We began with a 65-residue helical minibinder and its target, a DUF4174 domain-containing protein from Allomuricauda.

Target: MKRFPVLMIFMFMLTSHAQEGMLKYRWKKRLVVLVSKDFNDSIPKVQLDLLDQEKERMKDRDMLVLRTSAKSEALGEFSISNNFEGVLLIGKDGGIKARYPFIVEPSKLFEIVDGMPMRKAEMRRKKGN

Starting design: LSPAQQRAAAKLSPSERPAYELISAYQLGEEITPERKERVLAAFDRDSKNKQMPRDFRAYLDGKF

In silico complex, binder last:
Amino acid sequence: MKRFPVLMIFMFMLTSHAQEGMLKYRWKKRLVVLVSKDFNDSIPKVQLDLLDQEKERMKDRDMLVLRTSAKSEALGEFSISNNFEGVLLIGKDGGIKARYPFIVEPSKLFEIVDGMPMRKAEMRRKKGN
Amino acid sequence: LSPAQQRAAAKLSPSERPAYELISAYQLGEEITPERKERVLAAFDRDSKNKQMPRDFRAYLDGKF
């Protein structure tokens, strides 16, 4: 009897923490969310490796890589299909800015970010403010 | 392909590597012949354990992803 309530609380806390993992980045980070059924597959693994090679360019743009499953409840907020596999670029405002299948070149993501008004304003503030 | 892209491509299977090269060429603005597209995607579809990825690659190249 006592062990069932603890298990239920633990399962609930894990679900809540997964959803909160994206909210804490609102207005701080852009997210590159990799959605896969199996990150041991070669194609998602190559996507991760390409992004890892661009750490400094990612950091300069406040971009973080996050991994999630296709069935994550965190994706329900974005109205994404349960069978979606690929890459989501999420702005600091929490909106989806682009979506791609695996594999997207990191430079493609940088082009999108560099065209954003918020990115251009950030660069002006760093220089003038 | 850049050196980093070449290293990444080397980690792919014989049917996956041409599929990656096809997608990379498309993203860089290179023209993709219909013959190359069909040949590469047919091999990828035939050999892939995850049949959704070849379908998604085709949809993306067709502007439907």

The binder lay across two neighbouring patches. Its first two helices and their connecting loop met the target helix carrying Ser42, Ile43, Val46, Asp49 and Leu50. Its second and fourth helices and its tail met the target stretch from Tyr100 to Glu105, with Glu105 accepting hydrogen bonds from binder Gln5, Tyr20 and Ser24.

All the structures and binding effects here were computed, and none was measured. Each mutant was built on, and compared with, the best binder so far, the incumbent.

## Mutant 1

Ala4Ser + Arg7Trp + Gln27Ser + Tyr60Leu was a far poorer predicted binder, with no reliable placement on the target. Binder Gln27 had hydrogen-bonded to the backbone of target Ile103 and Glu105, which serine may be too short to reach. Binder Tyr60 had rested on target Tyr100 and Pro101, while positions 4 and 7 only grazed the target helix. No single edit could be blamed.

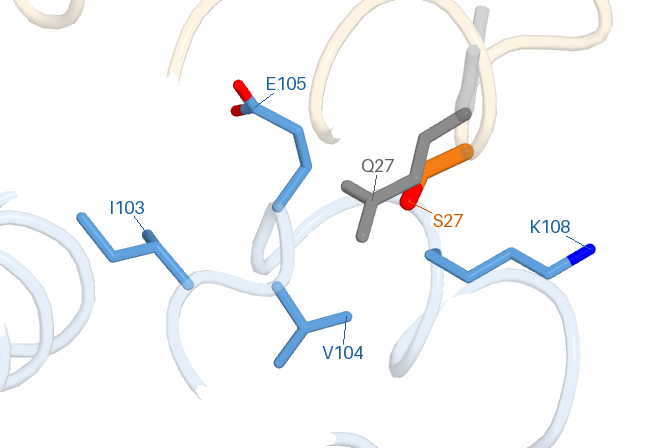
Gln27Ser near target Ile103, Val104 and Glu105, with the old side chain in gray, the new one in orange and target residues in blue. In every panel, a dashed line is a polar contact in that particular model; the description keeps to bonds found in a majority of the models.

## Mutant 2

With Leu12Met + Phe65Val, predicted affinity fell sharply, and no dependable complex emerged. Binder Leu12 had nestled against target Ser42, Ile43 and Val46, and the terminal Phe65 had covered target Phe84, Tyr100 and Pro101. A small valine probably could not span that ring-rich patch, though the flexible methionine may also have mattered.

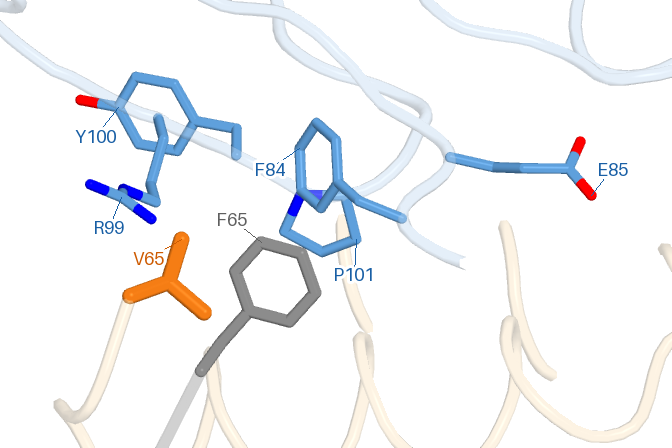
Phe65Val beside target Phe84, Tyr100 and Pro101.

## Mutant 3

Glu16Arg + Tyr20Phe was predicted to bind more weakly. The arginine kept the contacts with target Ser42 and Ile43 and added a salt bridge to Asp41. However, target Glu105 lost its hydrogen bonds from binder positions 5, 20 and 24, which may have outweighed the new charge pair.

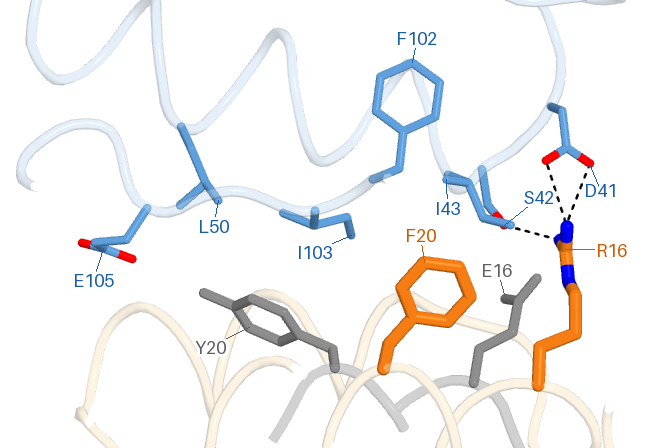
Tyr20Phe and Glu16Arg among target Asp41, Ser42, Ile43, Ile103 and Glu105.

## Mutant 4

Computed binding went down steeply for Phe57Leu + Phe65Arg, leaving the binding mode unresolved. Two binder rings had gone together, one from target Phe102 and one from the patch around target Tyr100. These largely nonpolar surfaces presumably suited flat aromatics better than a smaller or charged side chain.

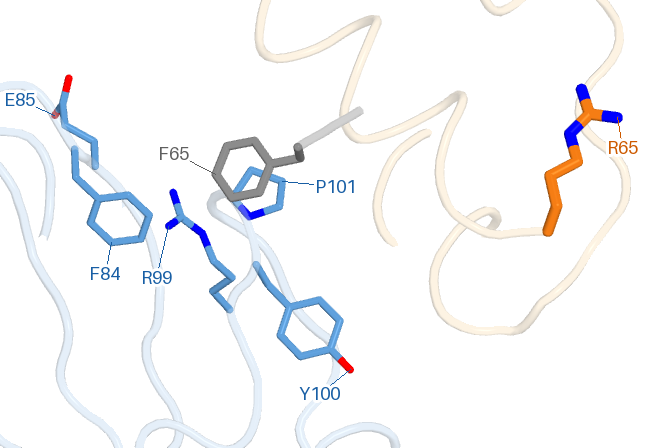
Phe65Arg laid onto the earlier design's pose, near target Phe84, Tyr100 and Pro101.

## Mutant 5

Ser24Arg + Phe44Trp was a better predicted binder and became the incumbent. Where serine on helix 2 had offered target Glu105 a hydrogen bond, arginine lay against it and formed a salt bridge. The tryptophan on helix 3 touched target Ile43, as phenylalanine had. Charge pairing was the likelier explanation, but the edits were not tested separately.

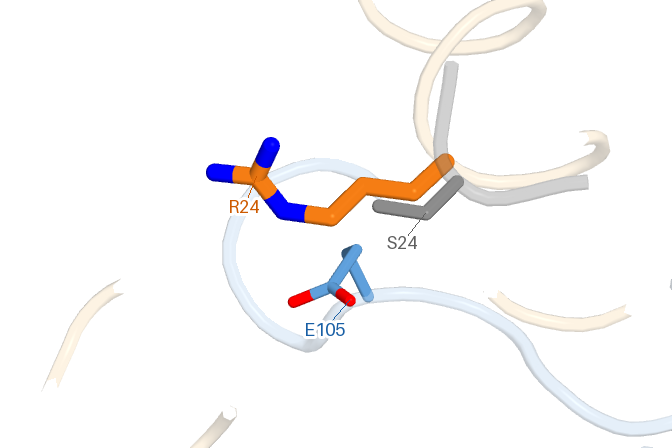
Ser24Arg next to target Glu105.

## Mutant 6

Tyr20Phe + Tyr60Phe was predicted to be neutral, so the incumbent stayed. Both rings kept nonpolar contacts, position 20 with target Leu50 and Ile103, and position 60 with target Tyr100 and Pro101. Losing the hydrogen bond from position 20 to target Glu105 was tolerated here, perhaps because binder Arg24 now held that glutamate, unlike in mutant 3.

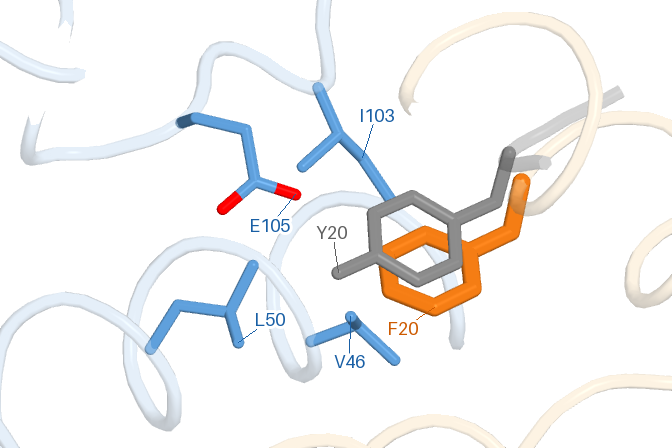
Tyr20Phe beside target Leu50, Ile103 and Glu105.

## Mutant 7

For Asp56Arg + Tyr60Phe, predicted affinity fell a long way, and the binder could not be placed with confidence. Since Tyr60Phe had just been tolerated, suspicion fell on the arginine. Asp56 on helix 4 had only brushed target Glu85 and Pro101, and a much longer side chain may not have fitted, despite the attractive charge nearby.

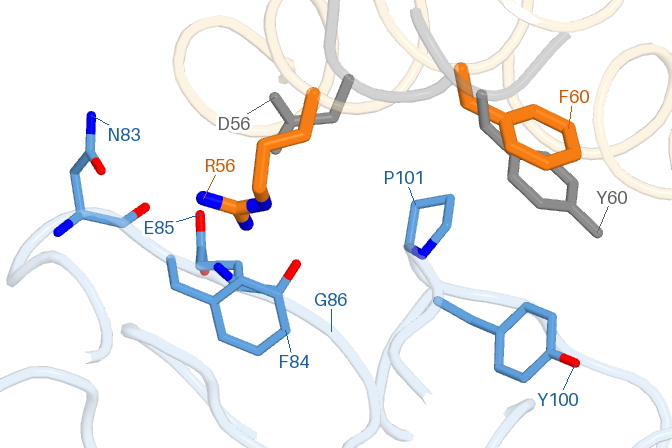
Tyr60Phe and Asp56Arg laid onto the earlier design's pose, near target Glu85, Tyr100 and Pro101.

## Mutant 8

Tyr20Trp + Ile23Arg + Tyr60Phe + Phe65Tyr was predicted to be strongly deleterious, with no trustworthy pose. Binder Tyr20 had fitted against target Leu50, Ile103 and Glu105, and Ile23 had sat at the edge of target Pro101 and Ile103. Extra bulk and charge may have crowded this mostly nonpolar centre, although the tail had changed too.

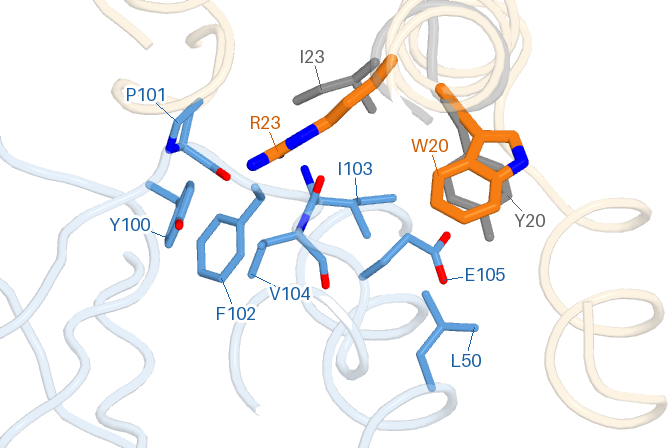
Tyr20Trp and Ile23Arg laid onto the earlier design's pose, by target Leu50, Pro101, Ile103 and Glu105.

## Mutant 9

Ile23Tyr + Gln27Arg + Asn50Glu + Tyr60Trp was predicted to bind far more weakly and gave no settled complex. Three of the edits enlarged side chains facing the target's Tyr100 to Glu105 stretch, including the glutamine that bonded to its backbone. The other put a negative charge where binder Asn50 had hydrogen-bonded to target Glu85. Crowding and repulsion were both plausible.

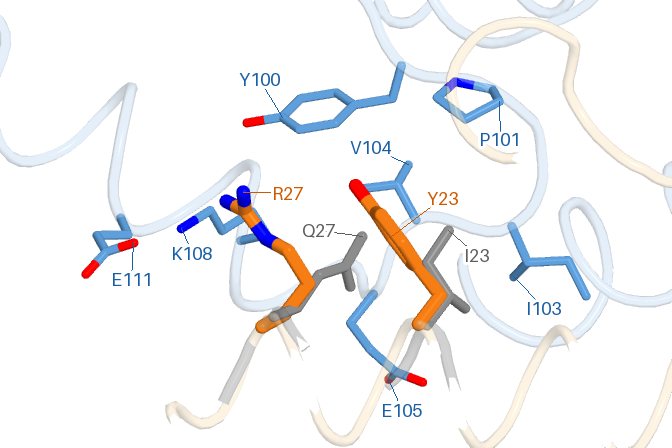
Gln27Arg and Ile23Tyr laid onto the earlier design's pose, near target Pro101, Ile103, Val104 and Glu105.

## Mutant 10

Leu12Ala + Asn50Thr sent computed binding far down, and the pose became uncertain. Both edits shortened binder loop residues. Alanine would leave target Ile43 and Val46 less covered, and threonine might not reach target Glu85 as asparagine had.

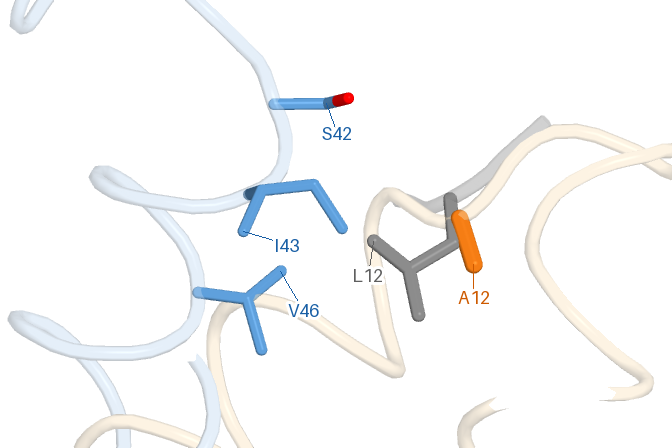
Leu12Ala laid onto the earlier design's pose, facing target Ser42, Ile43 and Val46.

## Mutant 11

Pro54Val + Phe65Leu was a much poorer predicted binder. The leucine still touched target Tyr100 and Pro101 but lost Phe84 and Arg99, suggesting that hydrophobicity without a broad ring was insufficient. Position 54 made no lasting target contact either way. Replacing its proline may have shifted helix 4, since binder Gln52 lost its hydrogen bonds to target Lys37 and Asn83.

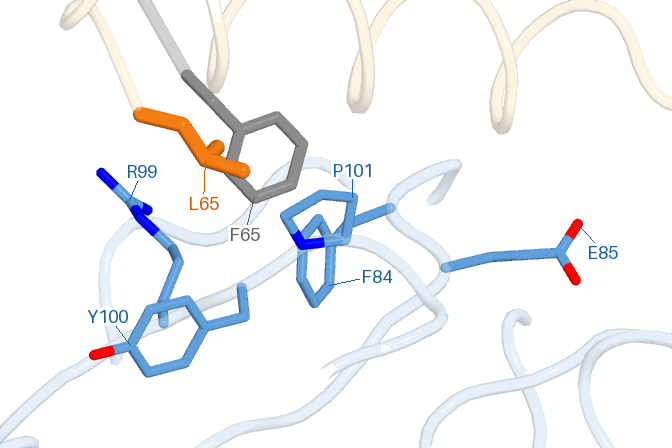
Phe65Leu beside target Phe84, Arg99, Tyr100 and Pro101.

## Mutant 12

Predicted affinity fell heavily with Leu12Phe + Glu16Asp + Tyr20Trp + Ile23Val, and no convincing arrangement was found. Aspartate might have fallen short of target Ser42, to which binder Glu16 had hydrogen-bonded. Tryptophan at position 20 again accompanied a lost pose. With position 12 also enlarged and position 23 trimmed, the causes could not be separated.

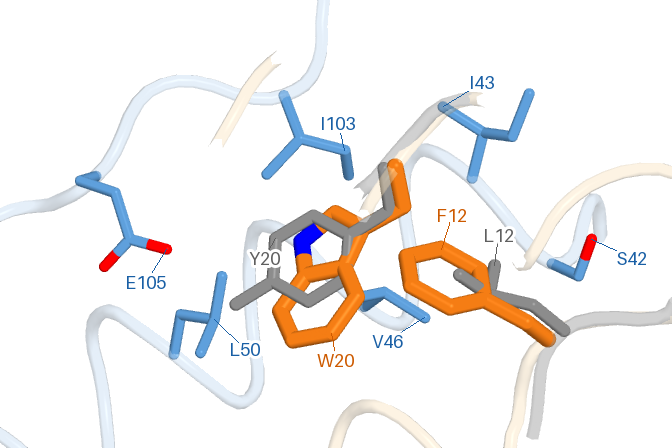
Tyr20Trp and Leu12Phe among target Ile43, Val46, Leu50 and Ile103.

## Mutant 13

Arg7Val + Phe65Tyr was predicted to be deleterious. The tyrosine kept all of phenylalanine's partners and added a hydrogen bond to the backbone of target Tyr100. The valine gave up only a glancing touch on target Gln53, and binder Ala8 slipped off target Leu50. These contacts did not clearly explain the decline.

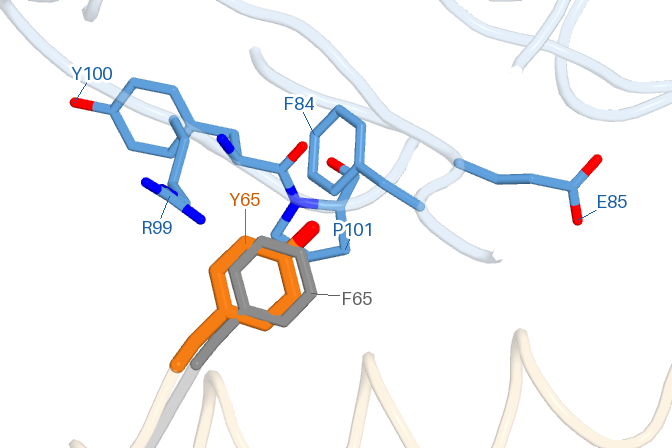
Phe65Tyr against target Phe84, Arg99, Tyr100 and Pro101.

## Mutant 14

With Glu16Gly + Asp56Asn, computed binding went down a great deal. Glycine abandoned the hydrogen bond to target Ser42 and the packing on Ile43, and may have loosened helix 2. The asparagine gained a hydrogen bond to the backbone of target Glu85, but binder Gln52 lost its bonds to target Lys37 and Asn83.

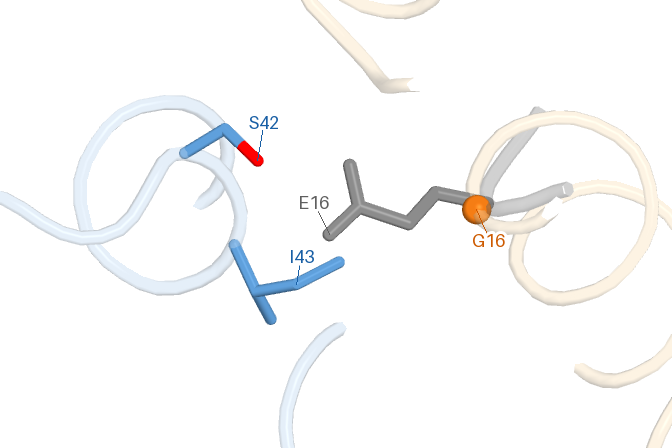
Glu16Gly opposite target Ser42 and Ile43.

## Mutant 15

Gln5Arg + Met53Arg was predicted to bind more tightly and took over as the incumbent. On helix 1, arginine replaced a hydrogen bond to target Glu105 with salt bridges to Glu54 and Glu105, and leaned on Leu50. On helix 4, arginine gave up methionine's contacts with target Pro44 and Phe102, kept Ile43 and paired with Glu85. Both probably suited these sites by combining a greasy stem with a charged tip.

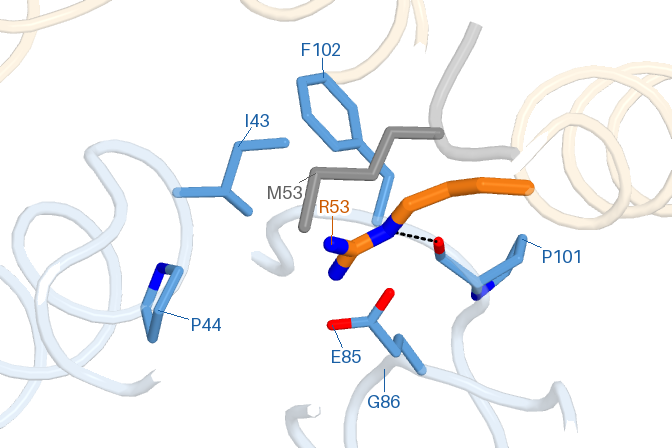
Met53Arg among target Ile43, Pro44, Glu85 and Phe102.

## Mutant 16

Predicted affinity rose with Ala4Arg + Ala9Leu + Leu12Phe + Leu41Ile, which became the incumbent. Binder Arg4 formed a salt bridge with target Asp52 and engaged Gln53, which alanine had only skimmed. Phe12 lay on target Ile43, Val46 and Ile103, so that ring could be accommodated despite mutant 12. Binder Leu9 lightly touched target Val46 and Leu50, while Ile41 stayed off the interface. The credit belonged to the set, which also lost the bridge from binder Arg5 to target Glu54.

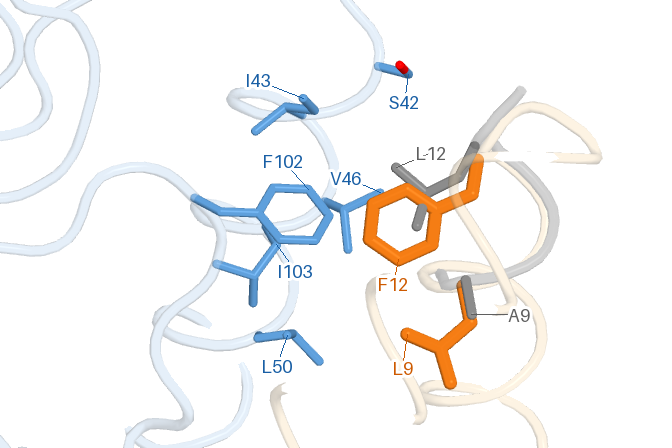
Leu12Phe and Ala9Leu facing target Ile43, Val46, Leu50 and Ile103.

## Mutant 17

Arg4Pro + Tyr20Glu + Leu28Phe + Phe65Tyr was a far poorer predicted binder, and it sat in a different pose. Proline removed the bridge to target Asp52, and glutamate would have put a negative charge beside target Glu105. In the new arrangement, binder Glu20 paired with target Arg26, Pro4 and Phe28 lay near target Glu77, and Tyr65 met target Met118 and Ala121. Those contacts probably reflected the loss of the original site.

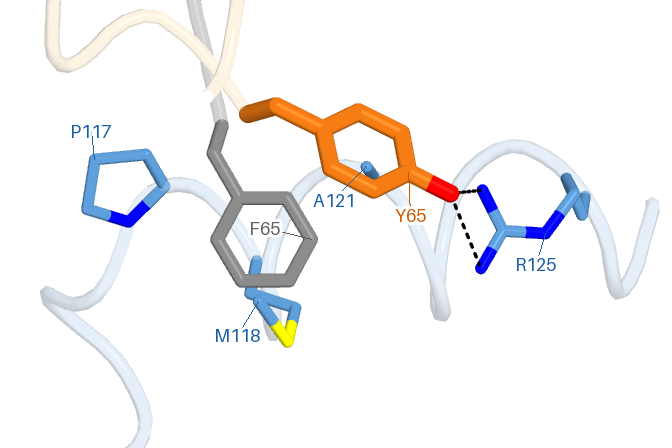
Phe65Tyr near target Met118 and Ala121, with the old binder laid onto the new pose.

## Mutant 18

Arg4Leu + Ala19Val + Leu28Val + Phe57Glu was predicted to be highly deleterious, leaving no credible pose. Leucine could not pair with target Asp52. Binder Ala19 and Phe57 had both pressed against target Phe102, where added bulk or a carboxylate might fit badly. Position 28 had only grazed target Ser107.

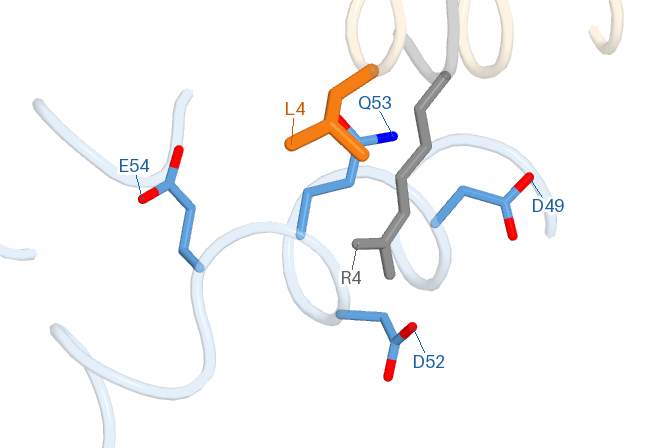
Arg4Leu laid onto the earlier design's pose, near target Asp49, Asp52 and Gln53.

## Mutant 19

Ala8Val + Trp44Phe left computed binding about level, and the incumbent was kept. Valine extended the contact on target Asp49 to Val46 and Leu50. Phenylalanine kept target Phe102 and added Ile43, while binder Arg4 lost its backbone hydrogen bond to target Gln53. The extra nonpolar contact brought no evident net gain.

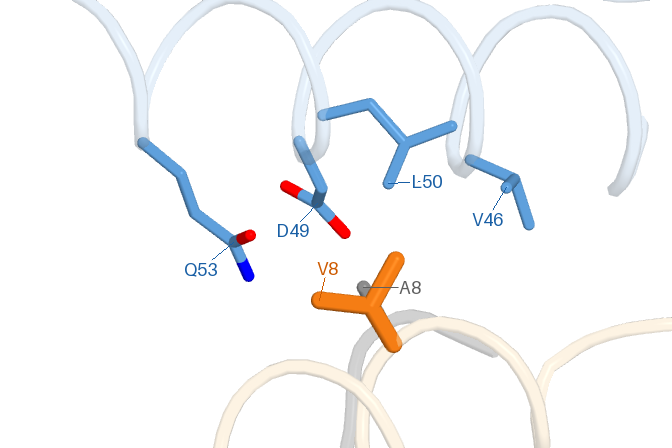
Ala8Val beside target Val46, Asp49 and Leu50.

## What the predictions favored

The best design overall was mutant 16, a far better predicted binder than the start, with a confidently modelled interface. It carried Ala4Arg + Gln5Arg + Ala9Leu + Leu12Phe + Ser24Arg + Leu41Ile + Phe44Trp + Met53Arg.

Final design: LSPRRQRALAKFSPSERPAYELIRAYQLGEEITPERKERVIAAWDRDSKNKQRPRDFRAYLDGKF

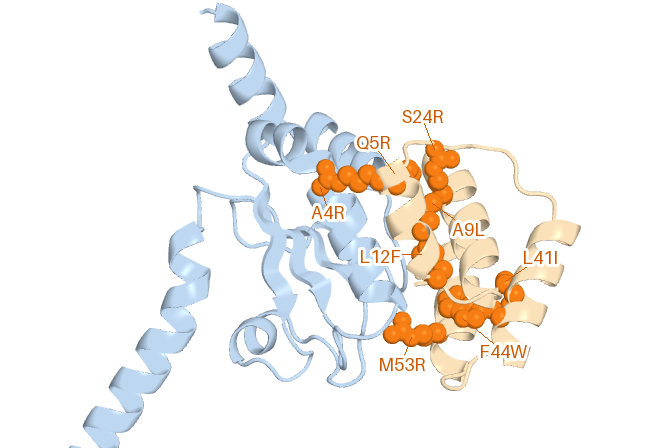
The whole final complex, with the target in pale blue, the binder in pale orange and side chains that differ from the start as orange spheres.

The predictions favored positive charges aimed at the target's acidic rim. Binder Arg4 paired with target Asp52, Arg5 and Arg24 with Glu105, Lys11 with Asp49, and Arg53 with Glu85. Every improving mutant added such an arginine, though always alongside another edit. Placement mattered, since mutants with arginine at 16, 23, 27, 56 or 65 scored as poorer predicted binders.

Within that rim, they favored nonpolar, mostly aromatic cover. Binder Phe12 lay on target Ile43, Val46 and Ile103; Ala19, Tyr20, Ile23, Trp44 and Phe57 surrounded target Phe102; and Tyr60 and Phe65 covered target Tyr100 and Pro101. Phenylalanine could serve at 20, 44 and 60 in suitable combinations. Binder Glu16 and Gln27 supplied hydrogen bonds to target Ser42 and to the backbone of Ile103 and Glu105.

As inferences from combined edits, the predictions argued against replacing Phe57 or Phe65, shortening positions 12, 16 or 27, putting tryptophan at 20, and bringing negative charge up against the target's glutamates.